Interviewer: Which protein is being targeted, and where does the binder start?

Designer: The target is phosphoribosylglycinamide formyltransferase 1 from Chloroflexota, a purine-synthesis enzyme, shown here possibly as one domain. The binder is an 84-residue miniprotein.

Target sequence: MFLQVMDHILEETNYNKKNKILNIGWLSTGNGTGSLGLLDEGIKLHKKKIVQINYVFSNREYGEKEGSDKYIDLVKKNEIKTINLSSKKFKFDRGLPWKDIRVDYDNKVLSLISKFNVDILVAAGYMLFSPVICDKFRILNLHPALPDGPNGTWKNVIKSLVESKAKTSGVSIHIMTPDLDEGPNISFCKFKIQNNYHQDHTEIEKSEIFSSIREKQIMYERVLLRKTLYKISRGEINIKKDSYVDLTKEVEQSL

Starting binder sequence: MSGESENDRRFRAFLESEKIIRATSRRAKNGEPITAEQLEAFFDAVRNTEGESEEDLLDFDDQEDEDLLPYLRELLAEYKARYG

Here is the predicted structure of the unmutated complex.
């Protein structure tokens, strides 16, 4: 009993002494329950001192939308630094199409976040395409599909899965590159789509299959992110390589 | 209003008008009834946004707002038919 307890304590101590704590810059738009759930997993690791979240950046400011306000409130409640630069206000002030001001916006974001020393960025529900930021930081990006699955938003992924009558999908974490939803794969997990596609749905978004896939995306992505960050912090996953780690069993055991 | 710029006040007013525009568009998308009062509030919000493009009235980085665009277009066509 005592020796096993001492071994556990020593392992935790040796881990902290052996590995410099993983310093994270967290990026999110914060516009939904998926983003909020991912942040909650990050905060749990932060509180356990498994990772250090030096800041949470959002492209929303307080007062813009209820969803992102809840997100900002959660960050502040946990005494983590918030950094905000409203992309909507940035566009409003300039009166130009986003494609014409995106680089200027990203450079302003860089000026705000570059003050912090971080090992990686984590993009968890960050809705902006940010090639400028990709050139400066190694960014883990969570995508609610398998590595070889559909690109795009979580809604677009589900629409594609339903249209193709897919039997399996998943969630993946990859290194963000200027090519949207492409880049070295770090980890992924799989889930079955347990529905018969014989139903005729004129409104895919209202279908039972659509909501059931979304529920699995949300459930699996939270555990995948937590397990992946934990393994990175322990040196068990190397983010400088195409690790392509299948975490399906570990994710399912923790659901 | 000490400490708040004129531009910040204009942005907040824009956000309030956009909130009405989004809410009415969502009701249309969901097949929910839109009262005459709600429709007039929508028209007032469109006027208050100074004729911004339909894409500027919704968040370009919000999937929910992107899904509202066809319904916003229908409501804007009704506005144009009445006031245009």
């Amino acid at each position: 009993m005592f020796l096993q307890v001492m071994d556990h304590i020593l392992e935790e101590t040796n881990y902290n002494k052996k590995n410099k704590i993983l310093n994270i810059g967290w990026l999110s738009t914060g516009n939904g329950t998926g983003s909020l759930g991912l942040l909650d997993e990050g905060i749990k690791l932060h509180k356990k001192k498994i990772v250090q979240i030096n800041y949470v950046f959002s492209n929303r400011e307080y007062g813009e939308k209820e969803g992102s306000d809840k997100y900002i409130d959660l960050v502040k409640k946990n005494e983590i630094k918030t950094i905000n630069l409203s992309s909507k206000k940035f566009k409003f002030d300039r009166g130009l199409p986003w494609k014409d001001i995106r680089v200027d916006y990203d450079n302003k974001v860089l000026s705000l976040i570059s003050k912090f020393n971080v090992d990686i960025l984590v993009a968890a529900g960050y809705m902006l395409f940010s090639p400028v930021i990709c050139d400066k930081f190694r960014i883990l990006n969570l995508h609610p599909a398998l590595p070889d699955g559909p690109n795009g938003t979580w809604k677009n992924v589900i629409k594609s899965l339903v249209e193709s009558k897919a039997k399996t999908s998943g969630v993946s974490i990859h290194i963000m590159t200027p090519d949207l939803d492409e880049g070295p794969n770090i980890s992924f997990c799989k889930f079955k789509i347990q529905n018969n596609y014989h139903q005729d749905h004129t409104e895919i978004e209202k279908s039972e299959i659509f909501s059931s896939i979304r529920e699995k995306q949300i459930m699996y992505e939270r555990v995948l992110l937590r397990k992946t960050l934990y393994k990175i912090s322990r040196g068990e996953i190397n983010i400088k390589k195409d690790s392509y780690v299948d975490l399906t069993k570990e994710v399912e055991q923790s659901l | 209003m000490s400490g708040e710029s004129e531009n910040d006040r204009r942005f907040r007013a824009f956000l309030e008008s956009e909130k009405i525009i989004r809410a009415t568009s969502r009701r249309a998308k969901n097949g929910e009834p839109i009262t005459a009062e709600q429709l007039e509030a929508f028209f007032d919000a469109v006027r208050n946004t100074e004729g911004e493009s339909e894409e500027d009235l919704l968040d370009f980085d919000d999937q929910e707002d992107e899904d509202l665009l066809p319904y916003l277009r229908e409501l804007l066509a009704e506005y144009k038919a009445r006031y245009g």

Every structure and every binding effect discussed here comes from a prediction model, not a laboratory test.

Interviewer: What does the site look like?

Designer: It is rich in positive charge: target Lys65, Lys88, Lys89, Lys91 and Lys155, with Arg60 nearby. Among them sit greasier residues, Phe92, Trp98, Met127 and Leu128. The binder lays its first helix along Lys88, Lys89 and Phe92. An acidic loop, residues 56 to 62, and the start of its third helix cover the rest.

Interviewer: The first candidate is R10M + F11L + E55K. Any binding benefit?

Designer: None; it's a large predicted liability, so the starting design stays the best. Binder Arg10 and Phe11, on the first helix, lay against target Phe92, and Phe11 also covered Lys88 and Lys89. Glu55, in the loop, had no steady contact. With all three changed, the model finds no trustworthy complex. Losing the aromatic ring at 11 may contribute, but the substitutions aren't separated.

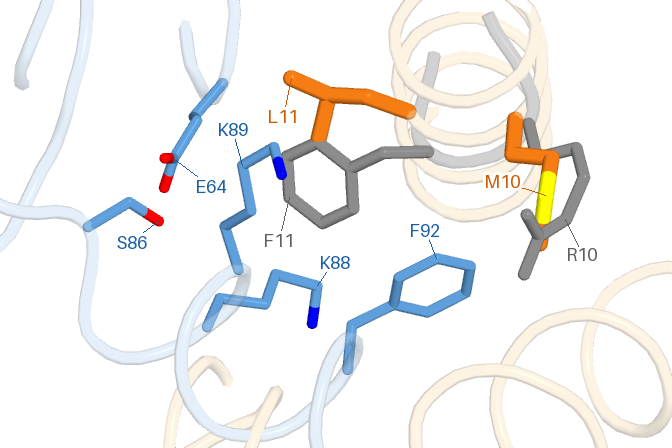
R10M and F11L near target Glu64, Ser86, Lys88, Lys89 and Phe92, with the old side chains gray, the new ones orange, the target's residues blue, and the variant laid onto the earlier design's pose. Only one of the repeated predictions is pictured each time, with dashes for its possible hydrogen bonds; a bond that most other predictions lack is treated as absent in the text.

Interviewer: What happens to binding in the E18Q + D65E variant?

Designer: It likely goes up, plainly, and this becomes the best design so far. On the first helix, Glu18's salt bridge to target Lys88 becomes a hydrogen bond from Gln18. On the third, Glu65 keeps Asp65's salt bridge to Lys65. Elsewhere, binder Glu55 now pairs with Lys91, which may help, though Phe60 loses Leu128 and Gln63 its hydrogen bond to Thr153.

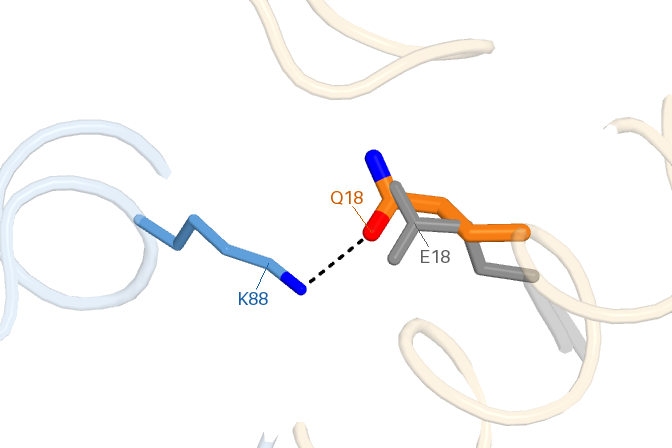
E18Q beside target Lys88.

Interviewer: What consequence does E55K + D56Y have for binding?

Designer: Binding becomes weaker, by prediction, so the best design stays put. Both positions are in the binder's loop. Glu55 had a salt bridge to target Lys91 and a hydrogen bond to the backbone of Trp98; Lys55 has no steady contact. Tyr56 still packs against Lys91 but gives up Asp56's salt bridge. The likely reason is lost negative charge beside a lysine, even though binder Glu52 picks up a salt bridge there.

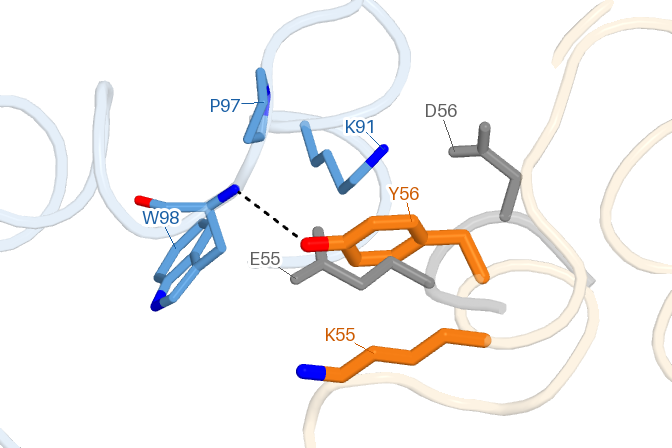
E55K and D56Y near target Lys91, Pro97 and Trp98.

Interviewer: Does F11Y + D67E weaken the interaction?

Designer: No, the predicted interaction is essentially unaffected, and the pair isn't carried forward. Tyr11 keeps Phe11's packing on target Glu64, Lys88, Lys89 and Phe92, and adds hydrogen bonds to Glu64, Ser86 and the backbone of Lys89. On the third helix, Glu67 holds the salt bridge to Lys155 but loses the one to Lys159. Small gains and losses may simply cancel.

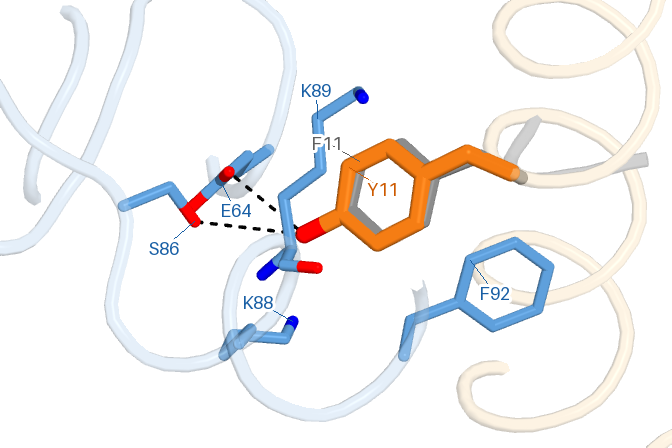
F11Y near target Glu64, Ser86, Lys88, Lys89 and Phe92.

Interviewer: Is binding better after F14P + R22H, or not?

Designer: Not; it's predicted to be far worse, and the best design is unchanged. Both residues are on the first helix. Phe14 packed on target Phe92, while Arg22 lay along Lys65 despite their like charges. The variant gives no dependable pose. Proline tends to break a helix, so F14P is a reasonable suspect, but R22H can't be cleared.

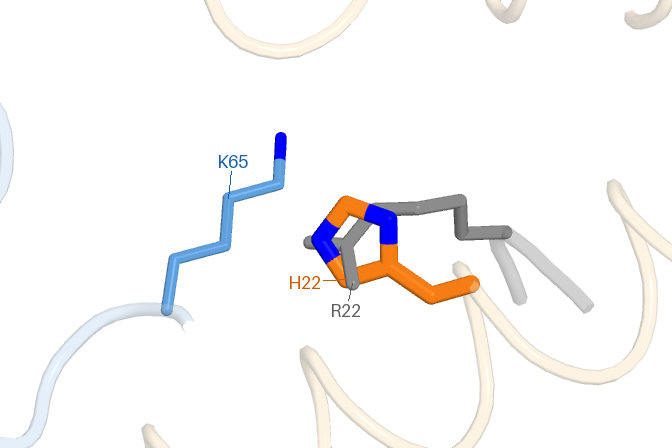
R22H near target Lys65, with the variant laid onto the earlier design's pose.

Interviewer: Is it correct to say that F11Y + Q63P + Y71H outperforms the best design so far?

Designer: Incorrect; predicted performance is on par, and the best design stays. Tyr11 again keeps its packing and gains hydrogen bonds to target Glu64 and the backbone of Lys89. Pro63, at the start of the third helix, still touches Met127 and Thr153, as Gln63 did. Residue 71 has no steady contact either way. Proline seems tolerable at a helix's start, where it disrupts less.

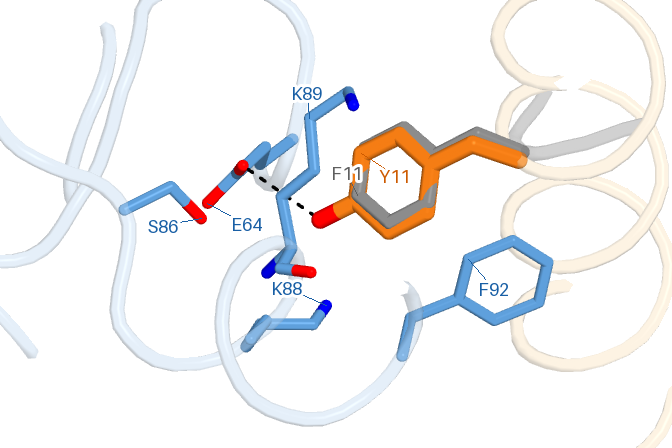
F11Y near target Glu64, Ser86, Lys88, Lys89 and Phe92.

Interviewer: Any binding benefit from L15K + D59V + F60E?

Designer: None; a severe predicted loss, and nothing is kept. Leu15, on the first helix, packed on target Glu64. In the loop, Asp59 bridged Lys65 and Lys88, and Phe60 packed on Ser87, Lys91 and Trp98. The model can't place the variant reliably. D59V removes a charge that suits the lysines and F60E removes a greasy ring, so either could be to blame.

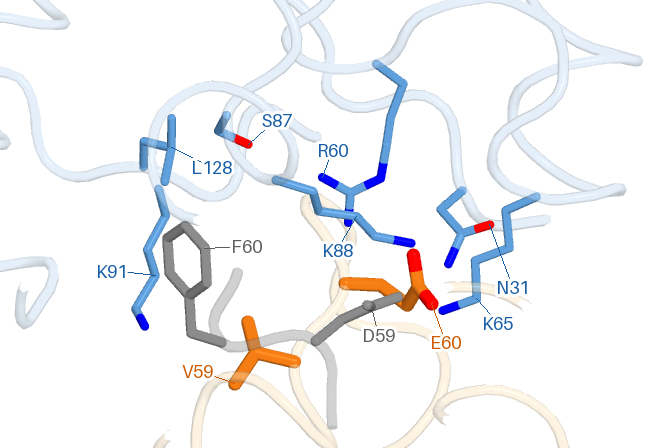
D59V and F60E near target Asn31, Arg60, Lys65, Ser87, Lys88, Lys91 and Leu128, with the variant laid onto the earlier design's pose.

Interviewer: What happens to binding in the F11Y + E16A + Y71H variant?

Designer: It likely goes up, plainly, and all three substitutions are carried forward. Tyr11 keeps Phe11's packing and adds hydrogen bonds to target Glu64 and the backbone of Lys89. Residues 16 and 71 have no steady contact before or after. Since F11Y only tied in earlier company, the contacts don't explain the gain.

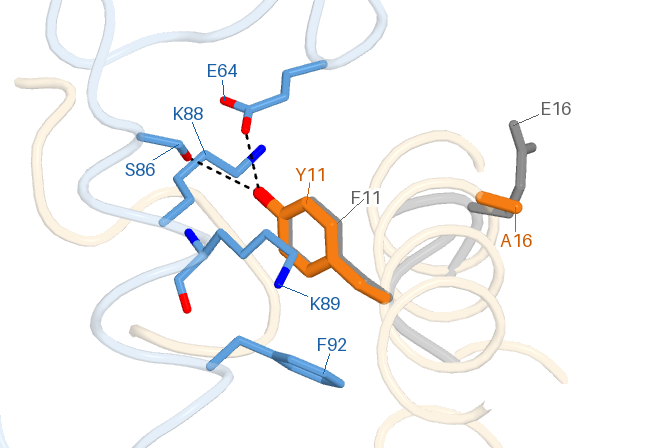
F11Y and E16A near target Glu64, Ser86, Lys88, Lys89 and Phe92.

Interviewer: What consequence does R10Y + F60Y have?

Designer: Binding becomes much weaker in the prediction, and the best design holds. Tyr10 keeps only a slight touch on target Phe92, where Arg10 packed. Tyr60 gains a hydrogen bond to Ser87 but loses Phe60's packing on Ser87, Lys91 and Trp98. One polar contact probably doesn't repay that lost packing.

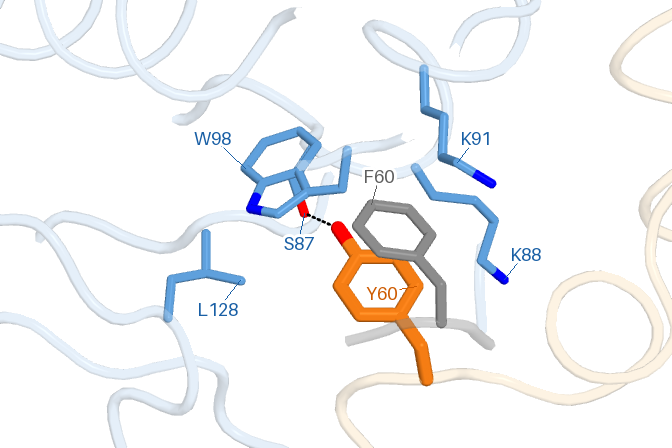
F60Y near target Ser87, Lys88, Lys91, Trp98 and Leu128.

Interviewer: Does D8E + A13E + A36R weaken the interaction?

Designer: No, it's predicted to be about the same, and the best design stays as it is. Asp8, early in the first helix, had a salt bridge to target Lys89; the longer Glu8 has no steady contact. Residues 13 and 36, on the first and second helices, touch nothing steadily before or after. That salt bridge may matter little here.

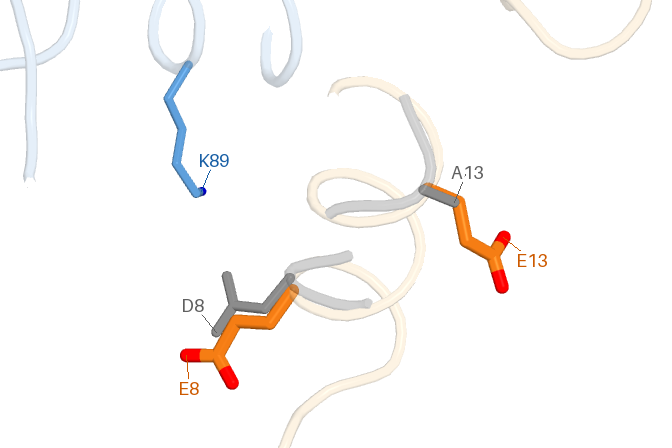
D8E and A13E near target Lys89.

Interviewer: Is binding better after L15Q + D62L + E64D, or not?

Designer: Not; it's far worse by prediction, and the best design remains. Gln15 only grazes target Glu64 and Lys88. Leu62, in the loop, still packs on Asn31 but loses Asp62's hydrogen bond there and its salt bridge to Lys65. On the third helix, Asp64 trades packing on Met127 for packing on Lys155. The missing charge opposite Lys65 is a likely contributor.

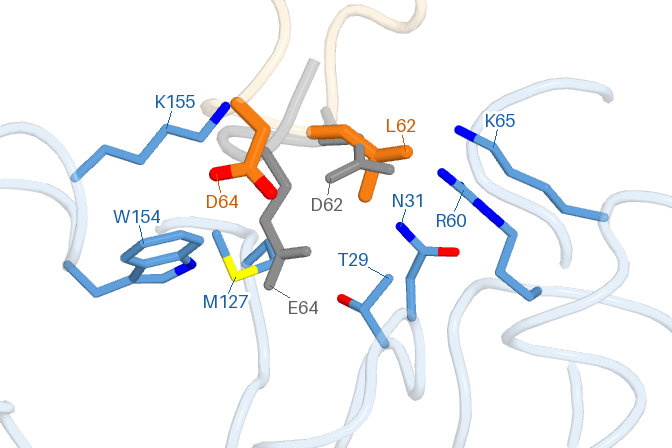
D62L and E64D near target Thr29, Asn31, Arg60, Lys65, Met127, Trp154 and Lys155.

Interviewer: Is it correct to say that Q18L + D62Q + D67V outperforms the best design so far?

Designer: Incorrect; it underperforms badly in the prediction and is dropped. Leu18 packs on target Lys88 but can't keep Gln18's hydrogen bond. Gln62 loses the salt bridge to Lys65, and Val67 loses the one to Lys155. The whole pose shifts. Two acids fewer against lysines plausibly hurts, though no single change can be blamed.

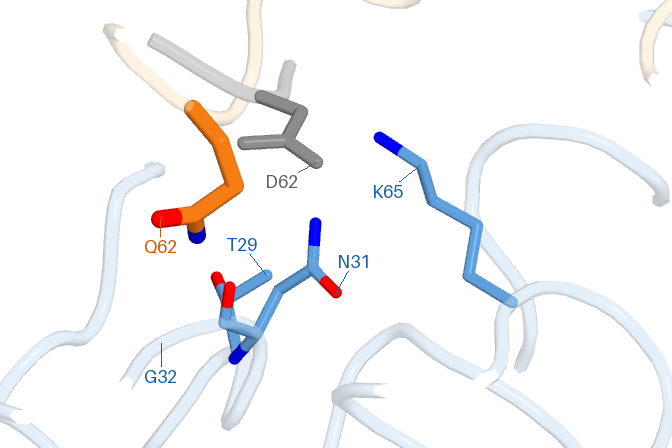
D62Q near target Thr29, Asn31, Gly32 and Lys65, with the old binder laid onto the new pose.

Interviewer: Any binding benefit from Y11S + R12Y + E64W?

Designer: None; another large predicted liability, so the best design stands. Tyr11 had its broad packing and hydrogen bonds, and Glu64 packed on target Met127. Arg12 had no steady contact. The variant yields no reliable complex. Serine is too small to replace the ring at 11, which may be part of the trouble.

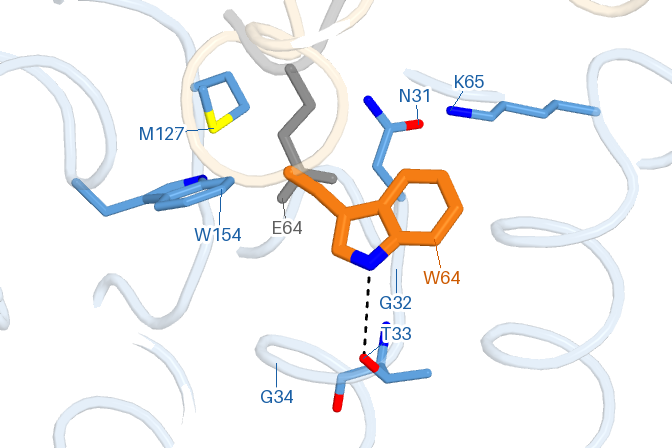
E64W near target Asn31, Gly32, Thr33, Gly34, Lys65, Met127 and Trp154.

Interviewer: What happens to binding in the R10N + Y11M + K29R variant?

Designer: It likely goes down, by a lot, and the best design doesn't change. Arg10 packed on target Phe92, Tyr11 spanned Glu64 to Phe92, and Lys29, further along the same helix, sat near the like-charged Lys155. No credible pose survives. Methionine is greasy but not aromatic and has no hydroxyl, so it may be a poor stand-in for Tyr11.

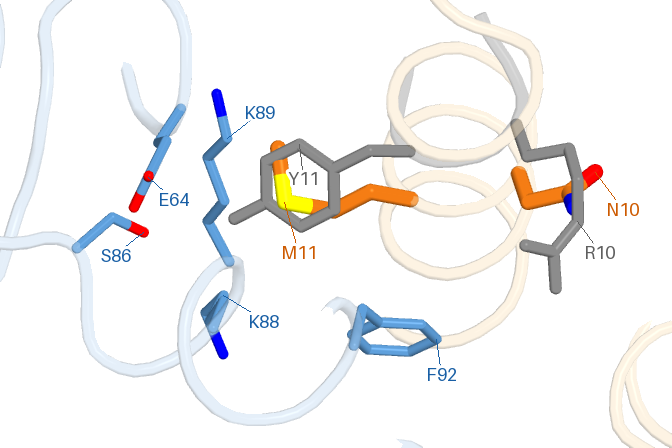
R10N and Y11M near target Glu64, Ser86, Lys88, Lys89 and Phe92.

Interviewer: What consequence does R10Y + D67E have?

Designer: Binding becomes weaker, by prediction, and neither substitution is kept. Tyr10 again barely reaches target Phe92. Glu67 keeps the salt bridge to Lys155 and packs on it too. Binder Glu64 loses Met127. The reduced contact at Phe92 is the likelier cause, though the pair isn't separated.

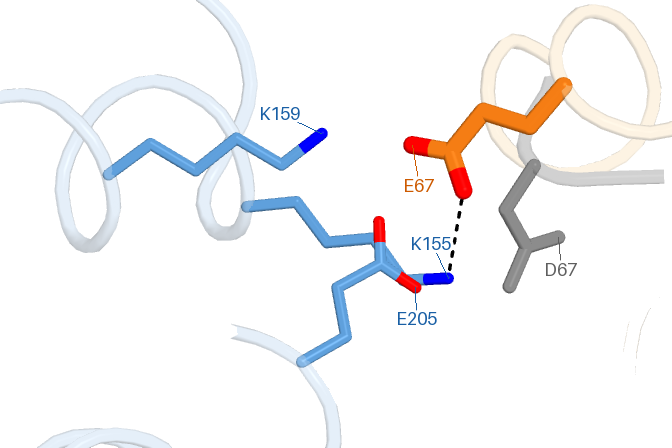
D67E near target Lys155, Lys159 and Glu205.

Interviewer: Does N7A + F60I + E64D weaken the interaction?

Designer: Yes, it's predicted to weaken it, and the best design stays. Asn7, near the start of the first helix, loses its hydrogen bond to target Asp93 when it becomes alanine. Ile60 has no steady contact, where Phe60 packed on Ser87, Lys91 and Trp98. Asp64 moves from Met127 to Trp154, and the pose shifts. Greasiness without an aromatic ring may not be enough at 60.

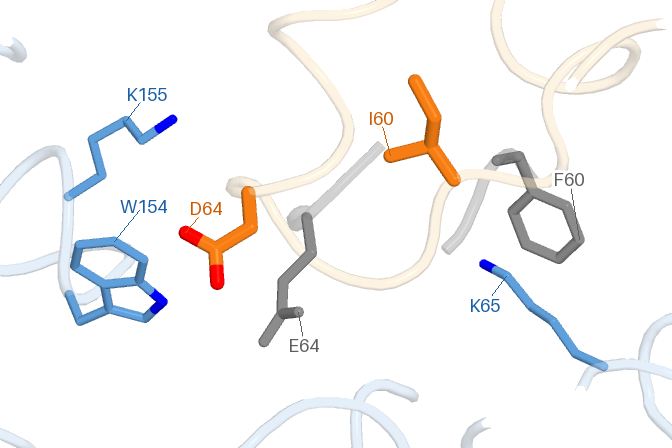
F60I and E64D near target Lys65, Trp154 and Lys155, with the old binder laid onto the new pose.

Interviewer: Is binding better after A13E + Q63P + L69R, or not?

Designer: Better, yes, plainly so in the prediction, and this is now the best design so far. Pro63 packs on target Met127 as well as Thr153, where Gln63 had only Thr153. Residues 13 and 69 touch nothing steadily. Nearby, binder Glu52 reaches Phe92, Asp56 packs on Lys91 and Phe60 adds Lys88. The fuller packing may explain the gain, but not which substitution earns it.

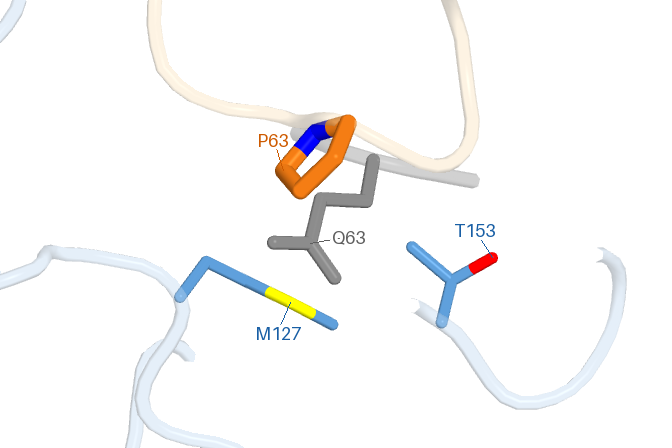
Q63P near target Met127 and Thr153.

Interviewer: Is it correct to say that Y11Q + F60A + D62L outperforms it?

Designer: Incorrect; it falls far short in the prediction. Tyr11 and Phe60 supplied broad packing, and Asp62 a salt bridge to target Lys65 and a hydrogen bond to Asn31. The replacements leave no pose to trust. Losing two aromatic rings and an acid together is a plausible cause, with the shares unknown.

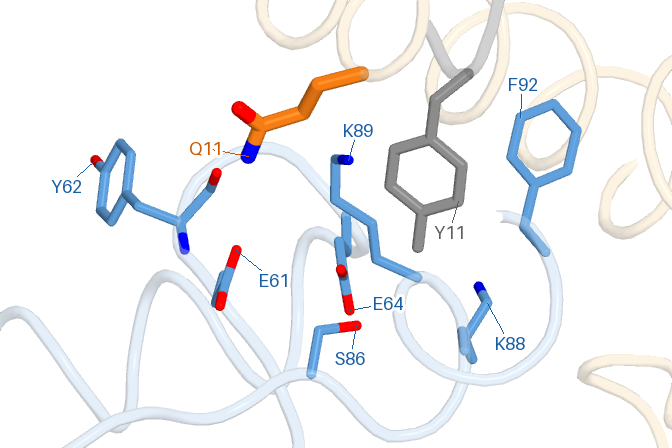
Y11Q near target Glu61, Tyr62, Glu64, Ser86, Lys88, Lys89 and Phe92, with the variant laid onto the earlier design's pose.

Interviewer: So which design finishes on top?

Designer: The one with A13E + Q63P + L69R, which also carries E18Q, D65E, F11Y, E16A and Y71H. It is predicted to bind far better than the start.

Final binder sequence: MSGESENDRRYREFLASQKIIRATSRRAKNGEPITAEQLEAFFDAVRNTEGESEEDLLDFDDPEEEDLRPHLRELLAEYKARYG

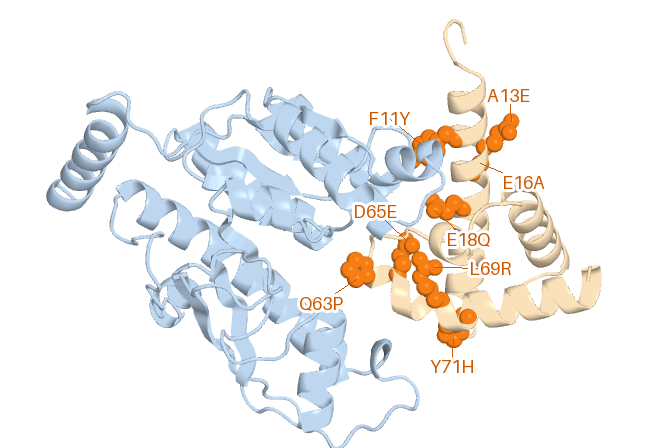
The whole final complex, target pale blue and binder pale orange, with the side chains that differ from the start as orange spheres.

Interviewer: What does this target want from a binder?

Designer: The predictions favor an aromatic residue at binder position 11, over target Lys88, Lys89 and Phe92. Phenylalanine and tyrosine both serve; leucine, methionine, serine and glutamine all appear in candidates that fall far behind. Position 60 favors phenylalanine against Lys91 and Trp98, since tyrosine, isoleucine, alanine and glutamate all sit in losing sets. Arg10 looks worth keeping against Phe92.

Around the lysines, the predictions favor acids: Asp59 and Asp62 near Lys65, Glu55 and Asp56 near Lys91, and an acid at 67 near Lys155. Charge isn't everything, though: Gln18 serves well opposite Lys88, and losing Asp8's salt bridge costs nothing visible. Proline suits position 63, at a helix's start, but is suspect at 14, within one. Glu64 is best left alone, as aspartate and tryptophan there appear only in losing candidates.

Most of these substitutions were tried in company, so each lesson is a lean, not a proof. What to avoid, on this evidence, is putting positive charge beside Lys91, or trading the rings at 11 and 60 for smaller or non-aromatic side chains.